The target is an ArsR family transcriptional regulator from Paenibacillus.

Target sequence: MERTMEEVCEDTCTGTELAADDWNGTRIDEQTAIDLAELFKALGDPTRMKLIYALLDRELCVHDLCVILNMTQSAVSHQLRYLRNVRIVKRRKTGKTVYYSLDDTHVKEIVLLTIQHLAHG

Starting binder: DAEEFMREQEEYLRRMEQYSSEEVRINRGLVEIFARTFRLVLRIMRAQGYSRRSIQRFIRAMREALETFRETFRELINN

Predicted complex (target, then binder):
Amino acid sequence: MERTMEEVCEDTCTGTELAADDWNGTRIDEQTAIDLAELFKALGDPTRMKLIYALLDRELCVHDLCVILNMTQSAVSHQLRYLRNVRIVKRRKTGKTVYYSLDDTHVKEIVLLTIQHLAHG
Amino acid sequence: DAEEFMREQEEYLRRMEQYSSEEVRINRGLVEIFARTFRLVLRIMRAQGYSRRSIQRFIRAMREALETFRETFRELINN
């Protein structure tokens, strides 16, 4: 019988079989580092950031985006094509309408971290 | 060279703090995350023993990304 003492321990014991998956991978391959730079490059455009922000937790069609952003349909469609080609947004067709949403959870996390950072000042 | 780039990031962040528009604040926040990411990845790559050439490729890619933020900033303040 082993003494796993612990489940009611309020503060952790040695019990840090912590999510060993957090930064315990101390390695990064070079291509992943380059891919991060490409992601930031895509995020650096204000029109794309406004579009991404509008999609943060919702699906919207091109018309909705035009209204929210006060942009022409051709401008919005152009940006959505770029974002889809780099896999930042995805689309879903329902009936005759095409909806867009964020594809990459990393993009969402970066945007949310930015908002949190600005709120804390 | 990496140290010079980090100084460029910090100076750029300082310049952006002088502006209060929401678009500049969002751009600045992204650059802050960018700068922290750069430092972390650089530290990891150095600890892994990547060659100077590999680190320079990463720095170059990140410089290209920062230039996109700089172009955005210039557009935002020139309106």
């Amino acid at each position: 019988m082993e003494r796993t003492m612990e489940e009611v321990c309020e503060d952790t014991c040695t019990g840090t079989e912590l999510a060993a998956d957090d930064w315990n991978g101390t390695r990064i391959d070079e291509q992943t580092a380059i891919d991060l730079a490409e992601l930031f490059k895509a995020l650096g455009d204000p029109t794309r950031m406004k579009l991404i922000y509008a999609l943060l937790d919702r699906e919207l069609c091109v018309h909705d985006l035009c209204v929210i952003l006060n942009m022409t349909q051709s401008a919005v469609s152009h940006q959505l094509r770029y974002l889809r080609n780099v896999r930042i947004v995805k689309r879903r067709k329902t009936g005759k309408t095409v909806y867009y949403s964020l594809d990459d959870t990393h993009v969402k996390e970066i945007v949310l971290l930015t908002i949190q950072h600005l709120a804390h000042g | 060279d990496a140290e010079e780039f980090m100084r460029e990031q910090e100076e750029y962040l300082r310049r952006m703090e002088q502006y209060s528009s929401e678009e500049v604040r969002i751009n600045r926040g992204l650059v802050e995350i960018f700068a922290r990411t750069f430092r972390l990845v650089l530290r990891i790559m150095r600890a892994q023993g990547y060659s100077r050439r590999s680190i320079q490729r990463f720095i170059r890619a990140m410089r290209e990304a920062l230039e996109t933020f700089r172009e955005t900033f210039r557009e935002l303040i020139n309106n």

All structures and changes in binding described here are computed predictions, not laboratory measurements.

## Round 1

Problem: Binder Thr37 rests on target Phe40, Phe58 meets target Ala33, and Ala61 grazes target Ile34 and Ala37. What happens with asparagine in place of Thr37 and leucines in place of Phe58 and Ala61?

Solution: The calculation strongly disfavors this variant, so the start remains the running best. No reliable complex is predicted, leaving the cause unclear.

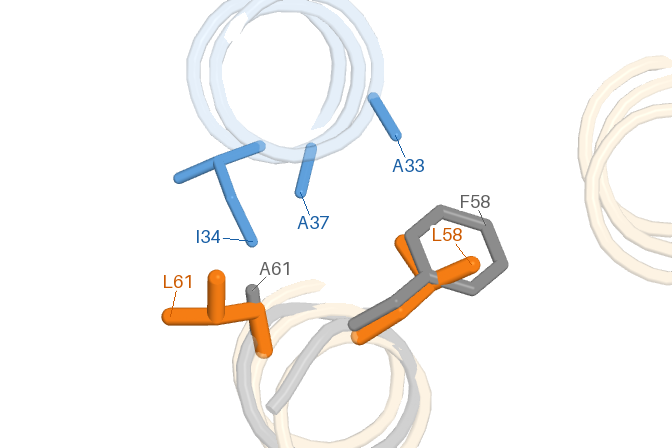
Leucines in place of binder Phe58 and Ala61, overlaid on the earlier pose near target Ala33, Ile34 and Ala37 (old side chains gray, new orange, target blue). Each close-up shows one of several predicted models, with close polar atoms joined by dashes; the text follows the consensus of the predictions, so the two can differ.

## Round 2

Problem: Binder Thr37 touches target Phe40, loop residue Tyr50 hydrogen-bonds to the target backbone at Ile28 and Glu30, and Gln56 has no lasting contact. How do alanine in place of Thr37, aspartate in place of Tyr50 and glutamate in place of Gln56 fare?

Solution: The calculation is about indifferent, and the running best stays. Ala37 keeps its contact, Asp50 only brushes target Ile28, and binder Thr68 gains target Asp45. The contacts do not explain why losing the hydrogen bonds costs so little.

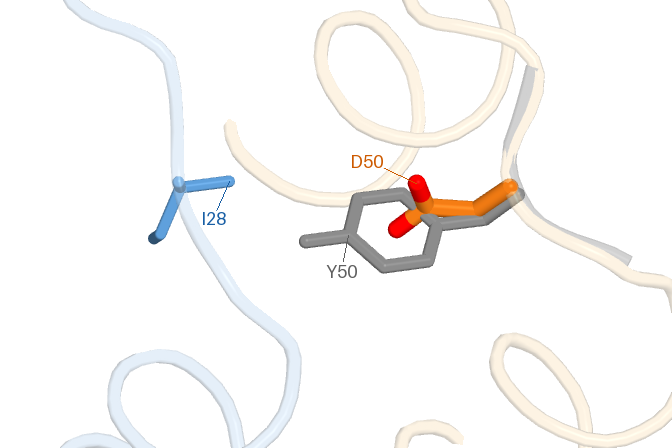
Aspartate in place of binder Tyr50 near target Ile28, with the old binder overlaid on the new pose.

## Round 3

Problem: Binder Ile26 grazes target Met49, Thr114 and Leu118, Phe34 meets target Phe40, Thr68 meets target Gly44, and Leu40 lacks a steady partner. What about methionines in place of Ile26 and Phe34, arginine in place of Leu40 and valine in place of Thr68?

Solution: The set is favored and becomes the running best. Met26 settles against target Leu118, and Val68 adds target Lys41. Better nonpolar packing may be responsible, though no edit is isolated.

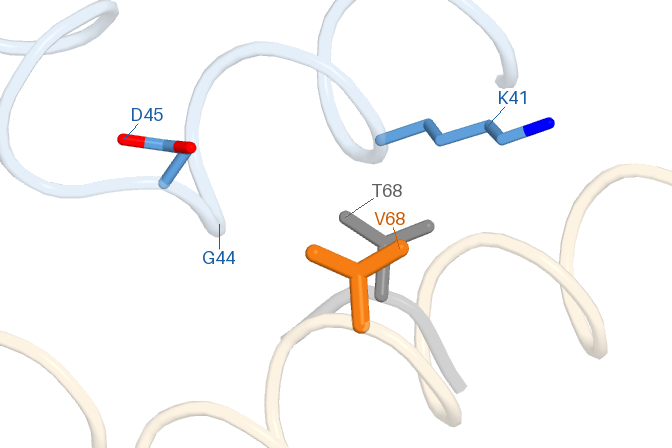
Valine in place of binder Thr68, near target Lys41, Gly44 and Asp45.

## Round 4

Problem: In binder helix 3, Val68 touches target Lys41 and Gly44, while Thr72 meets target Pro46 and hydrogen-bonds to the Gly44 backbone. What follows from tryptophan in place of Val68 and glutamate in place of Thr72?

Solution: The pair is disfavored and dropped. Both positions lose target Gly44, suggesting that these longer side chains fit poorly against its backbone.

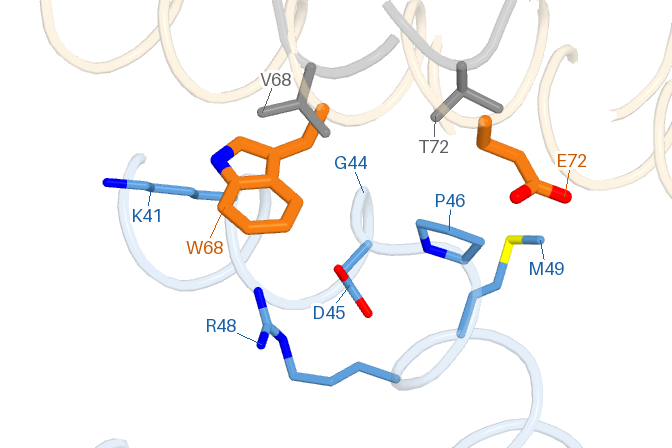
Tryptophan and glutamate in place of binder Val68 and Thr72, near target Lys41, Gly44 and Pro46.

## Round 5

Problem: Binder Glu32 hydrogen-bonds to target His117, Ile33 contacts target Phe40, Leu113 and Thr114, Ala65 meets target Phe40 and Lys41, and Arg36 has no stable contact. What about leucine in place of Glu32, alanine in place of Ile33, methionine in place of Arg36 and asparagine in place of Ala65?

Solution: Heavily disfavored, the edits are discarded. There is no dependable pose, but shrinking Ile33 and making position 65 polar could both undermine hydrophobic packing.

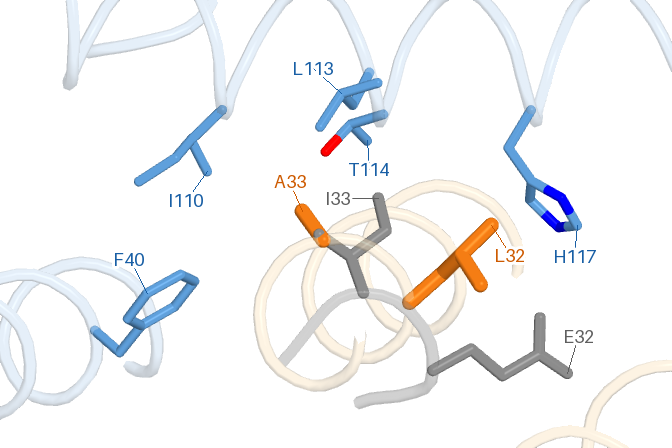
Alanine and leucine in place of binder Ile33 and Glu32, near target Phe40, Leu113 and His117.

## Round 6

Problem: Binder Tyr12, Asn27 and Arg53, one in each helix, make no steady target contact. Do leucine in place of Tyr12, arginine in place of Asn27 and glutamate in place of Arg53 matter?

Solution: The calculation favors them, and all three carry forward. Arg27 just reaches target Gly44 and Pro46, while binder Arg57 loses target Ile34. These small shifts leave the gain unexplained.

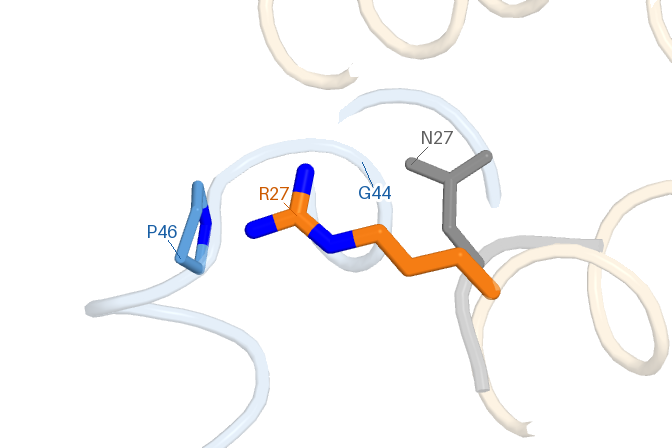
Arginine in place of binder Asn27 near target Gly44 and Pro46, with the old binder overlaid on the new pose.

## Round 7

Problem: Binder Arg27 skims target Gly44 and Pro46, Arg40 now rests on target Trp23, and Val68 meets target Lys41 and Gly44. How do isoleucine in place of Arg27, leucine in place of Arg40 and histidine in place of Val68 compare?

Solution: They are disfavored, and the running best stands. His68 hydrogen-bonds to the backbone of target Gly44, but Ile27 disengages, and binder Met26 and Phe69 lose target Leu118 and Leu43, respectively. The lost packing may outweigh the new bond.

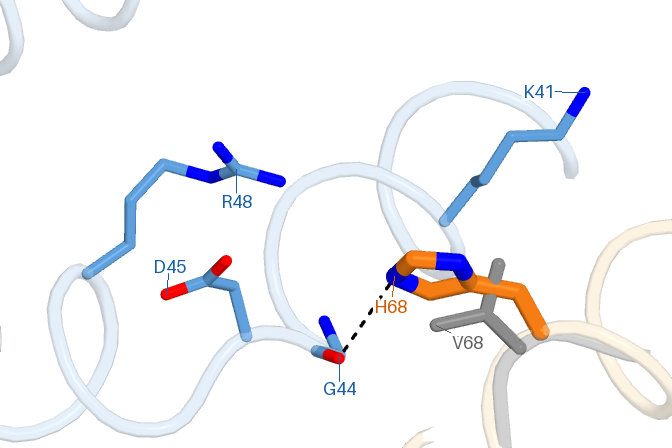
Histidine in place of binder Val68, near target Lys41 and Gly44.

## Round 8

Problem: Binder Arg27 brushes target Gly44 and Pro46, Glu32 bonds to target His117, and Thr37 touches target Phe40. What comes of histidine in place of Arg27, arginine in place of Glu32 and alanine in place of Thr37?

Solution: The calculation disfavors the trio, which is set aside. His27 meets target Gly44 and Ala37 keeps its contact, but Arg32 loses its partner and binder Ile33 loses target Leu113. Arginine cannot replace glutamate as a hydrogen-bond acceptor, which may contribute.

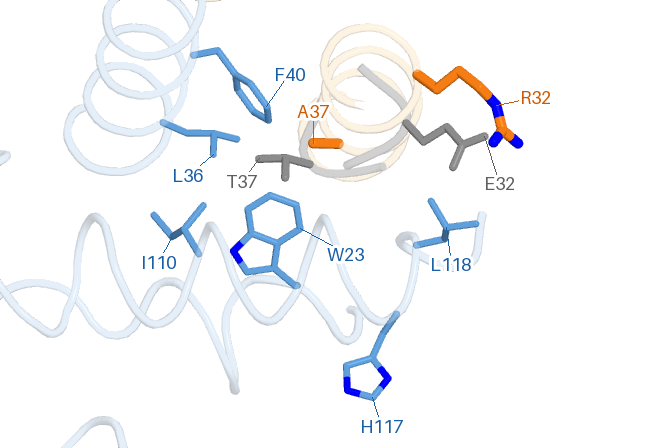
Alanine and arginine in place of binder Thr37 and Glu32, near target Phe40 and His117.

## Round 9

Problem: Binder Ile33 contacts target Phe40, Leu113 and Thr114, while Thr72 touches target Pro46 and bonds to the Gly44 backbone. What about leucine in place of Ile33 and valine in place of Thr72?

Solution: Favored by the calculation, this becomes the running best. Leu33 retains target Phe40 and Leu113, and Val72 retains target Pro46. Valine cannot make threonine's hydrogen bond, but binder Arg27 now bonds to that backbone, perhaps freeing position 72 for nonpolar packing.

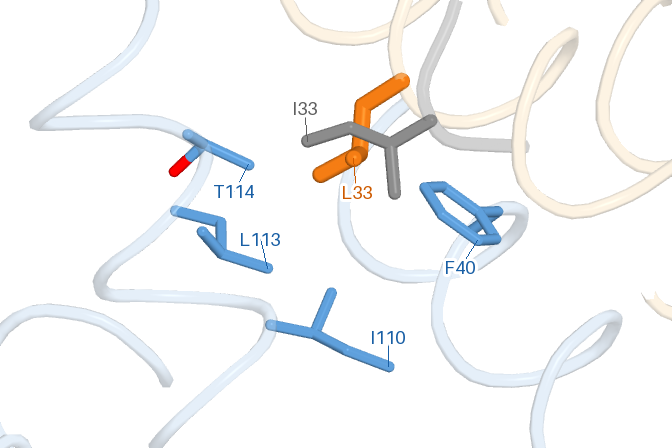
Leucine in place of binder Ile33, near target Phe40, Leu113 and Thr114.

## Round 10

Problem: Binder Glu32 bonds to target His117, Met34 and Thr37 touch target Phe40, and Ile44 spans target Thr26, Arg27 and Ile28. What happens with arginine in place of Glu32, phenylalanine in place of Met34, valine in place of Thr37 and alanine in place of Ile44?

Solution: The variant is disfavored and not kept. Phe34 and Val37 still touch target Phe40, but Arg32 and Ala44 scarcely reach target His117 and Ile28, respectively. Either weakened contact could be the cause.

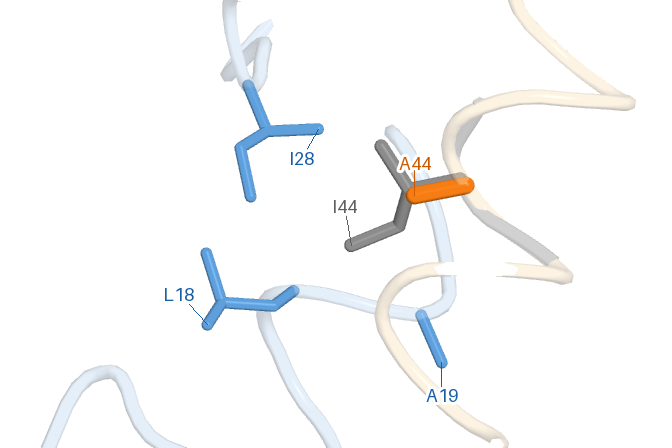
Alanine in place of binder Ile44 near target Ile28, with the old binder overlaid on the new pose.

## Round 11

Problem: Binder Leu30 leans on target Thr114, while Glu4 and Gln18 in helix 1 lack steady contacts. How do glutamine in place of Glu4, glycine in place of Gln18 and isoleucine in place of Leu30 fare?

Solution: They are disfavored and left behind, although Ile30 adds target Phe40 and Met49. Glycine and beta-branched isoleucine may suit helices less well than the residues they replace.

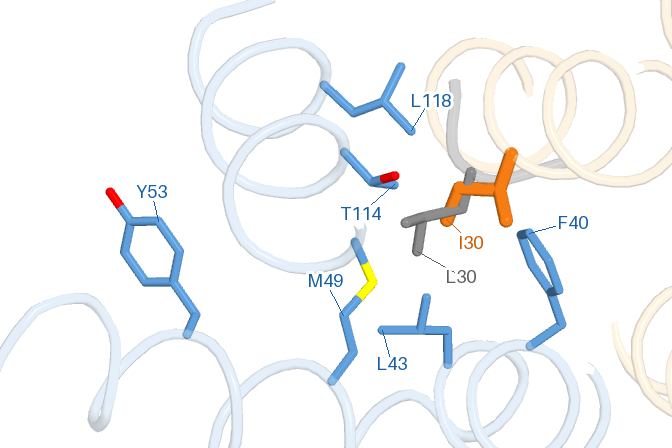
Isoleucine in place of binder Leu30, near target Phe40, Met49 and Thr114.

## Round 12

Problem: Binder Glu32 bonds to target His117, Leu33 meets target Phe40 and Leu113, Ile44 covers target Thr26 through Ile28, and Ala65 touches target Phe40 and Lys41. What about leucine in place of Glu32, valine in place of Leu33, histidine in place of Ile44 and proline in place of Ala65?

Solution: The calculation strongly disfavors the set, so none is kept. All four still touch the target, but Leu32 offers no hydrogen bond, and binder Gln48, Val68 and Val72 lose interactions. Proline may distort helix 3.

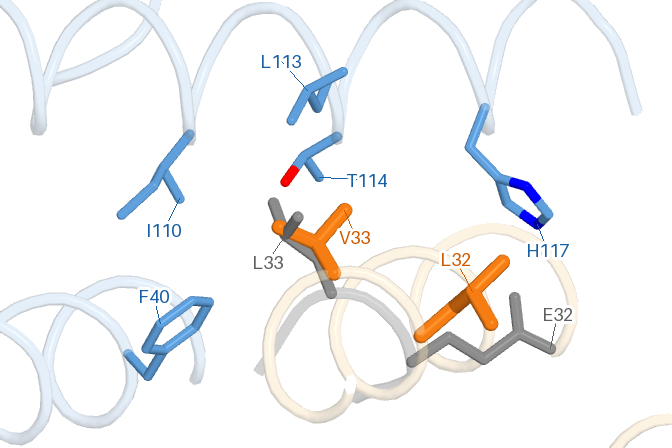
Valine and leucine in place of binder Leu33 and Glu32, near target Phe40, Leu113 and His117.

## Round 13

Problem: Binder Val41 and Ile44 both contact target Ile28, Arg57 forms a salt bridge with target Glu30, and Arg43 has no regular partner. What follows from lysine in place of Val41, histidine in place of Arg43, phenylalanine in place of Ile44 and aspartate in place of Arg57?

Solution: This variant is sharply disfavored and dropped, with no trustworthy complex predicted. Charge and bulk beside target Ile28, or repulsion from target Glu30, are plausible causes.

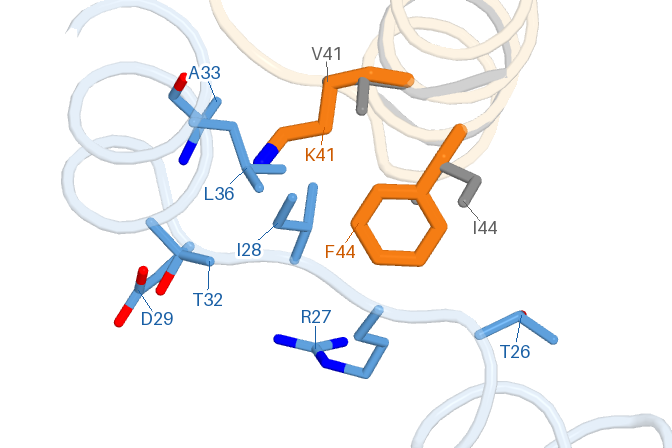
Phenylalanine and lysine in place of binder Ile44 and Val41, overlaid on the earlier pose near target Thr26, Arg27 and Ile28.

## Round 14

Problem: In binder helix 2, Leu30 meets target Thr114 and Thr37 meets target Phe40. How do isoleucine in place of Leu30 and serine in place of Thr37 compare?

Solution: The calculation disfavors the pair, and the running best holds. Ser37 keeps its contact and Ile30 adds target Phe40 and Leu43. However, binder Arg25 loses a hydrogen bond to the backbone of target Gly121, possibly reflecting a shifted helix.

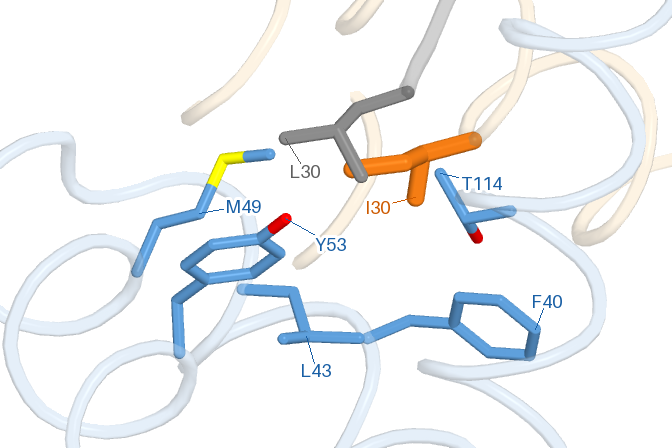
Isoleucine in place of binder Leu30, near target Phe40, Leu43 and Thr114.

## Round 15

Problem: Binder Arg27 bonds to target Gly44, Leu33 and Thr37 share target Phe40, and Ile44 lies along target Thr26 through Ile28. What comes of lysine in place of Arg27, tryptophan in place of Leu33, serine in place of Thr37 and valine in place of Ile44?

Solution: The combination is strongly disfavored and discarded. Trp33 adds target Thr114 and His117, but Lys27 lacks the backbone bond, Val44 retains only target Ile28, and binder Arg25, Met26 and Leu30 lose contacts. The bulky tryptophan may push helix 2 away.

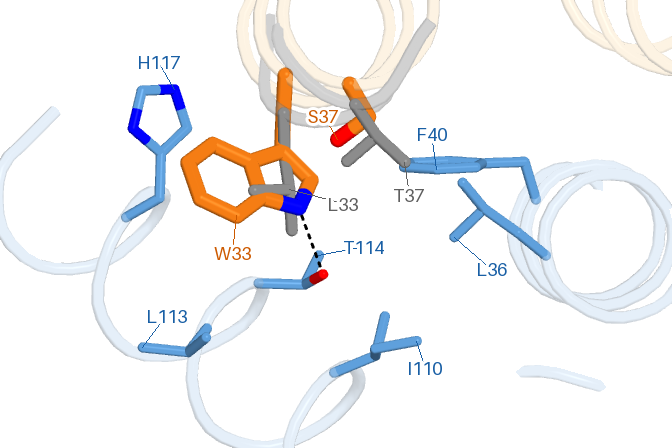
Tryptophan and serine in place of binder Leu33 and Thr37, near target Phe40, Thr114 and His117.

## Round 16

Problem: Binder Phe5 has no lasting target contact, and Leu30 touches target Thr114. What happens with leucine in place of Phe5 and isoleucine in place of Leu30?

Solution: The pair is disfavored and not adopted. Ile30 gains target Phe40 and Leu43, and binder Leu33 gains target Ile110, so contacts do not explain the result. All three Ile30 variants fall behind, which casts suspicion on that edit without isolating it.

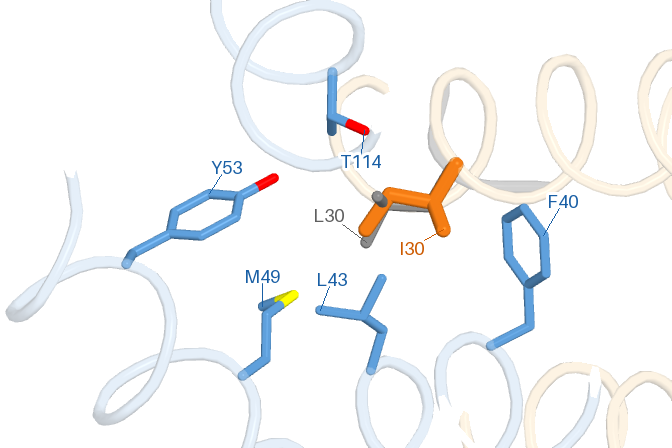
Isoleucine in place of binder Leu30, beside target Phe40, Leu43 and Met49.

## What the predictions favor

The overall best combines the edits of rounds 3, 6 and 9, and the calculation strongly favors it over the start.

Final binder: DAEEFMREQEELLRRMEQYSSEEVRMRRGLVELMARTFRRVLRIMRAQGYSRESIQRFIRAMREALEVFREVFRELINN

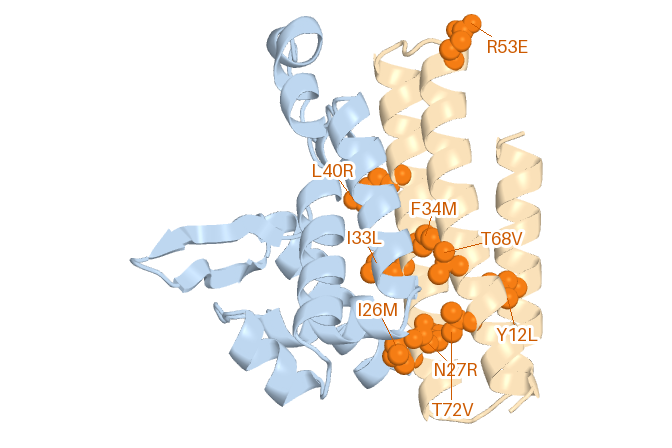
The final complex, with the target pale blue, the binder pale orange and side chains that differ from the start as orange spheres.

The predictions favor a largely nonpolar binder face: Leu33, Met34, Thr37 and small Ala65 around target Phe40, with Met26 and Leu30 reaching target Leu118 and Thr114. Binder Val41 and Ile44 cover target Ile28, while compact Val68 and Val72 suit the target stretch from Lys41 to Pro46.

Polar contacts frame this face. Binder Arg25, Arg27, Gln48 and Tyr50 hydrogen-bond to the target backbone, although one variant without Tyr50 fares about equally. Binder Glu32 pairs with target His117, and binder Arg57 and Glu64 form salt bridges with target Glu30 and Lys41.

On the binder, the predictions argue against replacing Glu32 or Ile44, and against isoleucine at 30, alanine or tryptophan at 33, asparagine or proline at 65, and bulky residues at 68. Because the edits always come in groups, each of these preferences is an inference.